The target is a bacterial PilZ domain-containing protein: MATLELINLHCHRKRDLTGKDEPRIKVDGVVVWNGVMNKGDDLSLRPTSVEFEGDCQVILDEMHNQNPKQIGAAVTIRESGNPASLHFKTSGAWYEMTFEVAVSPPATTSARRSI

The starting nanobody, numbered sequentially along its chain, is: QVQLQESGGGLVMTGGSLRLSCAVSGRTSIVKSAAWFRQAPGKEREFVSGMRLSDGNTYSADSVKDRFTISRDKTKNTVYLQMNSLKPEDTAVYYCAAAVVAPSVGWGYEDLYAYWGQGTQVTVSS

Nothing here is measured in a lab: every structure and outcome is a computed prediction.

## Design 1: Position 108

G108, in the binder's CDR3 loop, makes no steady contact with the target. Would G to S at position 108 help or hurt the interaction?

Result: Neither, really, according to the prediction, so the starting nanobody remains the incumbent, our best design so far. Serine finds no steady partner either, which may be why it changes so little.

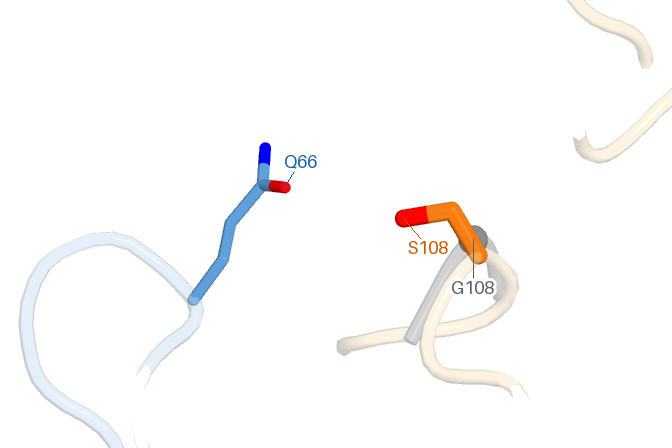
G to S at position 108 near target Q66, with the old side chain gray, the new one orange and the target residue blue. The close-ups each come from a single predicted structure, whose polar contacts are dashed; a bond that most other predictions lack is treated as absent in the text.

## Design 2: Position 111

D111 in CDR3 forms a salt bridge with target R24. What does D to I at position 111 do to binding?

Result: Predicted binding is greatly reduced. The nanobody can no longer be placed confidently on the target. Isoleucine has no negative charge to offer arginine, so the lost salt bridge is the likely cause.

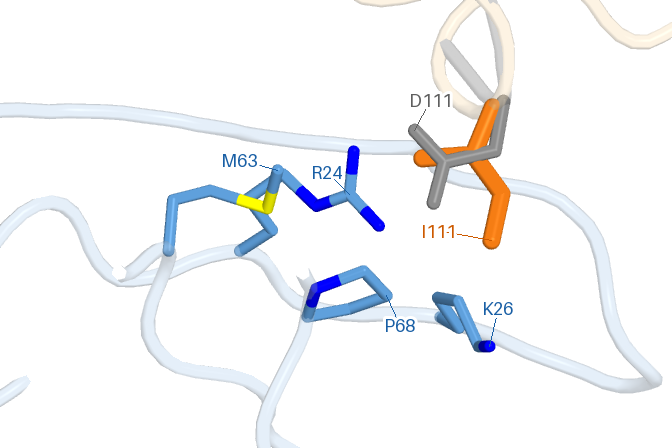
D to I at position 111, overlaid on the incumbent's pose, with target R24, K26, M63 and P68.

## Design 3: Position 101

V101 in CDR3 rests against target strand residues V32 and W33. With V to I at position 101, should we expect to keep, gain or lose binding?

Result: It is likely to lose binding. Isoleucine retains both contacts and also reaches target V31. The patch is hydrophobic, but it may have too little room to hold an extra methyl group comfortably.

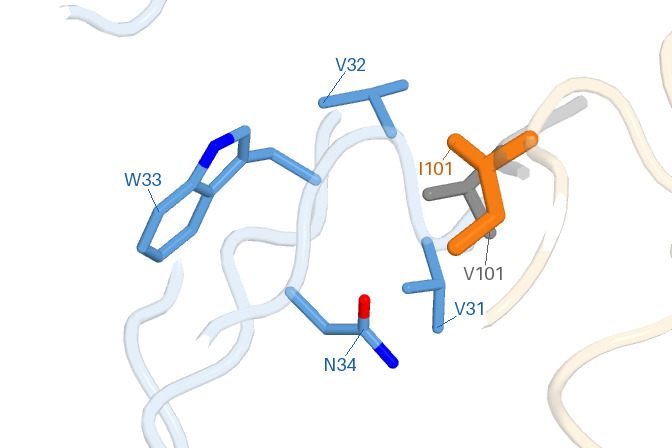
V to I at position 101, with target V31, V32, W33 and N34.

## Design 4: Positions 103 and 112

In CDR3, P103 grazes target N34, while L112 sits against target V31. Should the pairing of P to V at position 103 and L to V at position 112 be avoided?

Result: Yes, predicted binding drops. V103 has no steady contact, and the shorter V112 only brushes target R24 and V31. Binder V105 loses its packing against target E22 and V36, although binder D111 gains a salt bridge with target K26. Looser packing plausibly explains the drop, but neither mutation can be blamed alone.

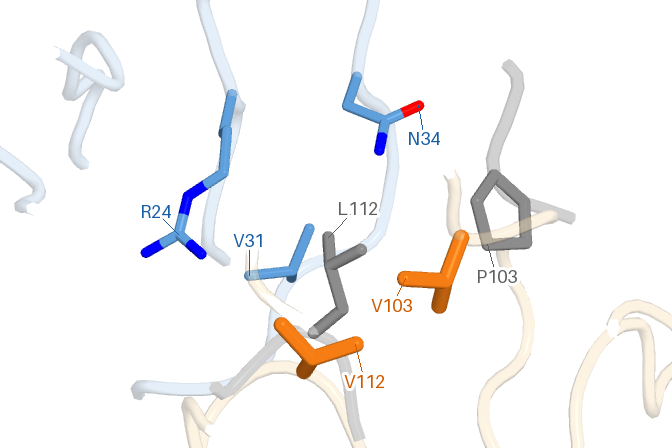
P to V at position 103 and L to V at position 112, with target R24, V31 and N34.

## Design 5: Positions 101 and 105

Binder V101 touches target V32 and W33. Further along CDR3, V105 lies against target E22 and V36, and its backbone hydrogen-bonds to target N34. Is binding impaired by V to A at position 101 together with V to T at position 105?

Result: Yes, severely, in the prediction. No reliable pose emerges. Threonine resembles valine in shape but is more polar, which could disturb packing at 105, though its effect cannot be separated from the alanine's.

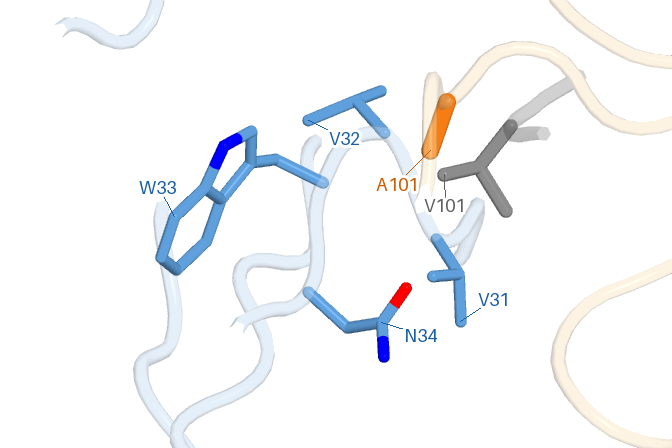
V to A at position 101, with target V31, V32, W33 and N34.

## Design 6: Position 27

R27 in the binder's CDR1 loop makes a salt bridge with target E51. Would R to E at position 27 help or hurt?

Result: It is predicted to hurt, and the nanobody's placement becomes uncertain. Reversing the charge probably turns attraction to E51 into repulsion.

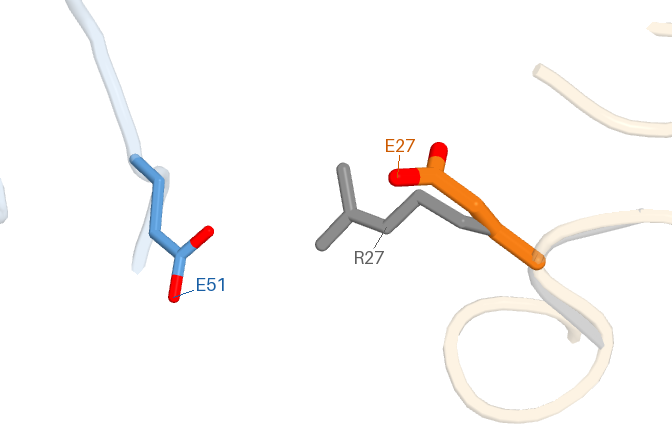
R to E at position 27, overlaid on the incumbent's pose, with target E51.

## Design 7: Position 104

S104 in CDR3 hydrogen-bonds with both the backbone and the side chain of target N34. What is the consequence of S to Q at position 104?

Result: Predicted binding is enhanced, and this design becomes the incumbent. Glutamine gives up the bond between side chains, keeps those involving either backbone, and adds packing against target G35. Its greater length seems to let it cover more of the target while still offering a polar group.

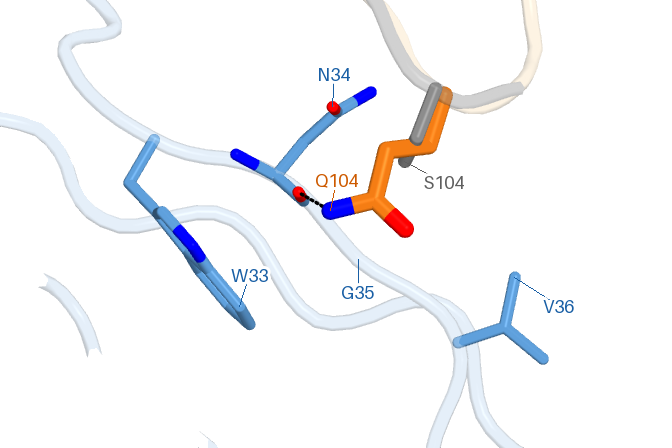
S to Q at position 104, with target W33, N34, G35 and V36.

## Design 8: Position 32

K32 in CDR1 sits close to another positive charge, target R113. Is K to E at position 32 expected to keep, gain or lose binding?

Result: It is expected to lose binding. Glutamate could in principle pair with the arginine, but it makes no steady target contact. The contacts do not explain the loss, a reminder that removing an apparent repulsion need not pay off.

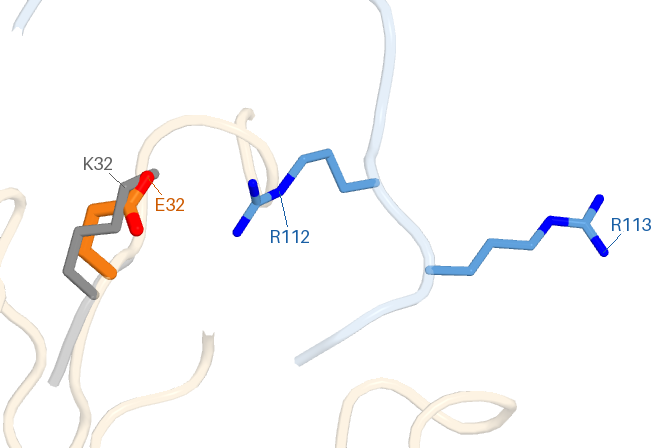
K to E at position 32, with target R112 and R113.

## Design 9: Position 111

The incumbent's D111 pairs with the positive charge of target R24. Should D to P at position 111 be avoided?

Result: Yes, computed binding drops sharply. The salt bridge is gone and the pose shifts, with P111 making a backbone-to-backbone hydrogen bond to target V31. Binder V105 now hydrogen-bonds to target R24, and binder Y109 reaches target K26 and P68. Meanwhile, binder V24 and L53 lose target I115, and binder R27 loses target E51. This suggests that the aspartate helps hold the whole nanobody in position.

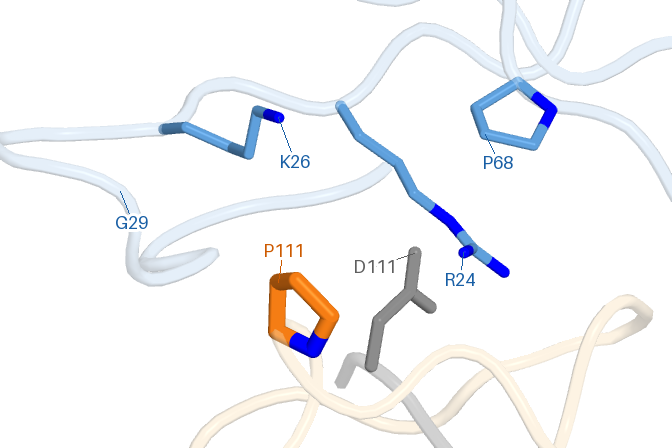
D to P at position 111, with target R24, K26, G29 and P68.

## Design 10: Position 111

D to G at position 111 replaces the side chain that bridges to target R24 with a single hydrogen. Is binding impaired?

Result: Yes, it is predicted to be badly impaired, with no dependable pose. Glycine adds no bulk, so crowding is an unlikely explanation. What it shares with isoleucine and proline is the absence of a negative charge.

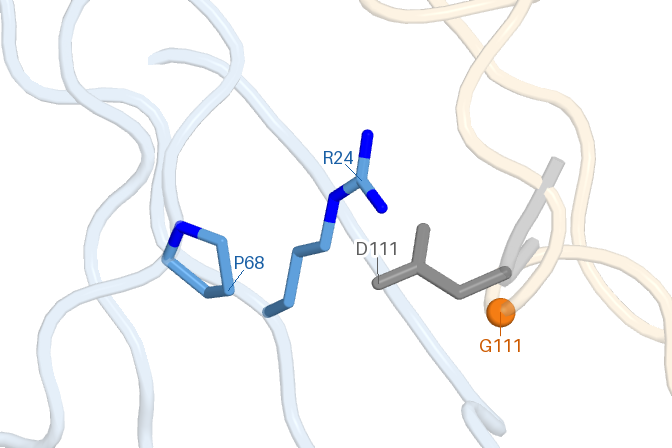
D to G at position 111, with target R24 and P68.

## Design 11: Position 103

P103 in CDR3 makes only glancing contact with target N34. Would P to I at position 103 help or hurt?

Result: It is predicted to help, giving a new incumbent that carries I103 and Q104. Isoleucine touches N34 just as lightly, so the contacts do not explain the gain. One possibility is that removing proline's backbone constraint lets the loop settle better.

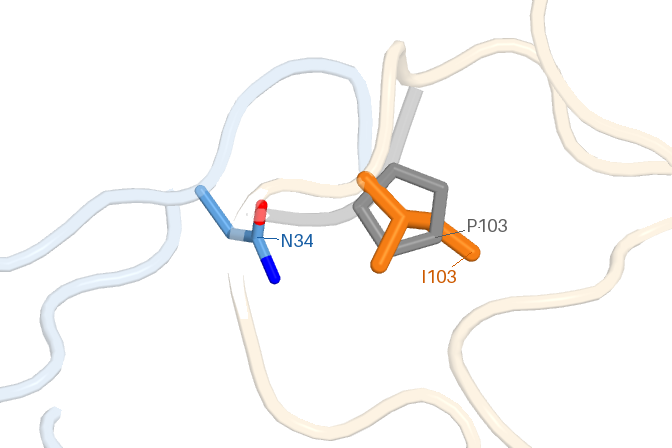
P to I at position 103, with target N34.

## Design 12: Position 102

A102, also in CDR3, only just reaches target N34. How does A to K at position 102 affect binding?

Result: Modelled binding is greatly reduced, and the binding pose is left unresolved. A long, charged side chain may not fit this part of the loop, even though the alanine it replaces contributes little direct contact.

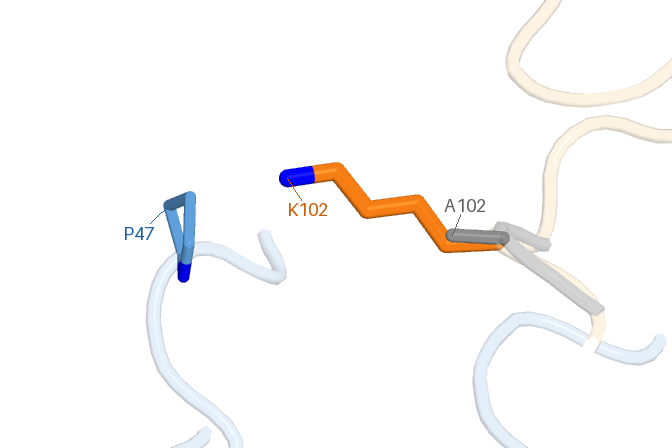
A to K at position 102, with target P47.

## Design 13: Positions 57 and 101

N57 in CDR2 has no steady target contact, while the incumbent's V101 lies against target V31, V32 and W33. With N to I at position 57 and V to A at position 101, should we expect to keep, gain or lose binding?

Result: It is likely to gain binding, and both mutations pass into the new incumbent. I57 finds no steady partner. A101 keeps the valine's contacts, and binder V100 now also reaches target V30. A smaller residue may let CDR3 sit closer to the strand, although I57 could contribute indirectly. Since A101 is tolerated here, suspicion for Design 5 shifts toward T105, though the surrounding sequences differ.

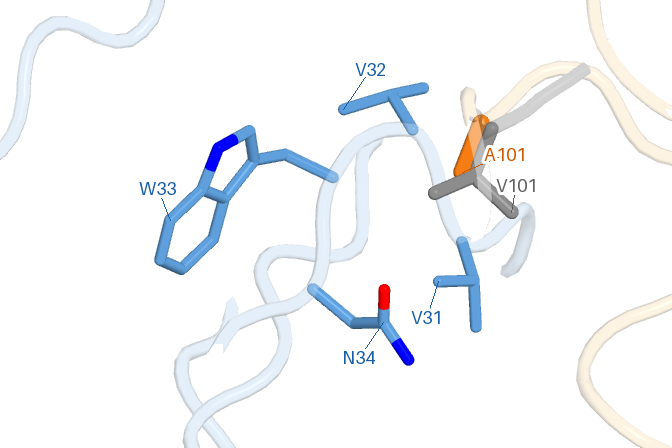
V to A at position 101, with target V31, V32, W33 and N34.

## Design 14: Position 103

The incumbent's I103 skims target N34. Should I to R at position 103 be avoided?

Result: Yes, predicted binding falls steeply, leaving no trustworthy pose to inspect. Proline and isoleucine are both nonpolar and shorter, so arginine's charge or length may be the problem. Repulsion from nearby positive target residues is possible, but there are no contacts to confirm it.

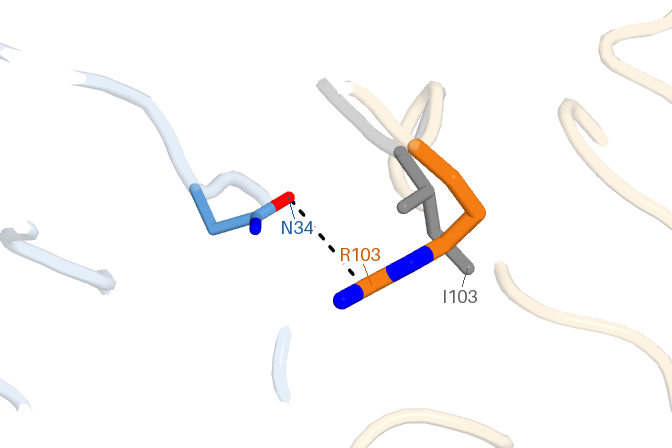
I to R at position 103, with target N34.

## Design 15: Positions 54 and 101

S54 in CDR2 lacks a steady target contact, and A101 in CDR3 nestles against target V31, V32 and W33. Is binding impaired by S to N at position 54 together with A to V at position 101?

Result: Yes, it is predicted to be impaired, so the incumbent stays. N54 gains no steady partner. V101 touches the same residues as alanine, but binder V100 loses target V30. This mirrors Design 13 and supports a preference for a small residue at 101, though neither design isolates that mutation.

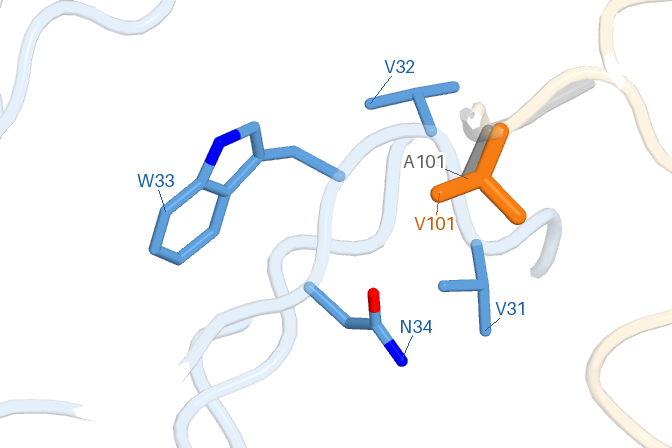
A to V at position 101, with target V31, V32, W33 and N34.

## What this target wants

The best overall is Design 13, which has a confidently modelled interface and is predicted to bind far better than the start. It carries N to I at position 57, V to A at position 101, P to I at position 103 and S to Q at position 104.

Its sequence is: QVQLQESGGGLVMTGGSLRLSCAVSGRTSIVKSAAWFRQAPGKEREFVSGMRLSDGITYSADSVKDRFTISRDKTKNTVYLQMNSLKPEDTAVYYCAAAVAAIQVGWGYEDLYAYWGQGTQVTVSS

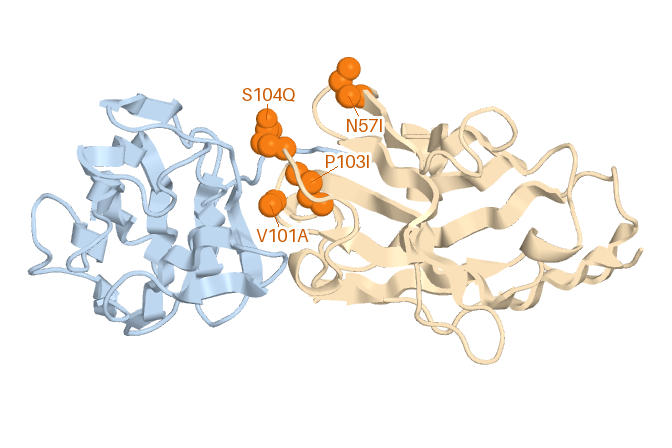
The final complex, with the target pale blue, the binder pale orange and side chains that differ from the start as orange spheres.

The predictions favor a CDR3 that fits closely along target residues V30 to V36. Binder V100, A101, V105 and L112 supply nonpolar packing, while Q104 and V105 hydrogen-bond through their backbones to target N34. They also favor two salt bridges: a negative residue at binder 111 for target R24, above all, and a positive one at binder 27 for target E51.

Other modelled contacts go untested by mutation. Binder Y109 lies against target M63 and Q66, binder V24, V31, L53 and N77 gather around target I115, and the backbone of binder K74 hydrogen-bonds to target S114.

Among the binder residues tried, the predictions prefer glutamine at 104, isoleucine at 103 and, less certainly, alanine at 101. They argue against removing the charge at 111, reversing it at 27 or 32, adding bulk at 101, or placing long positive side chains at 102 or 103. Threonine at 105 and valine at 112 also look unfavorable, though each appears only alongside another mutation.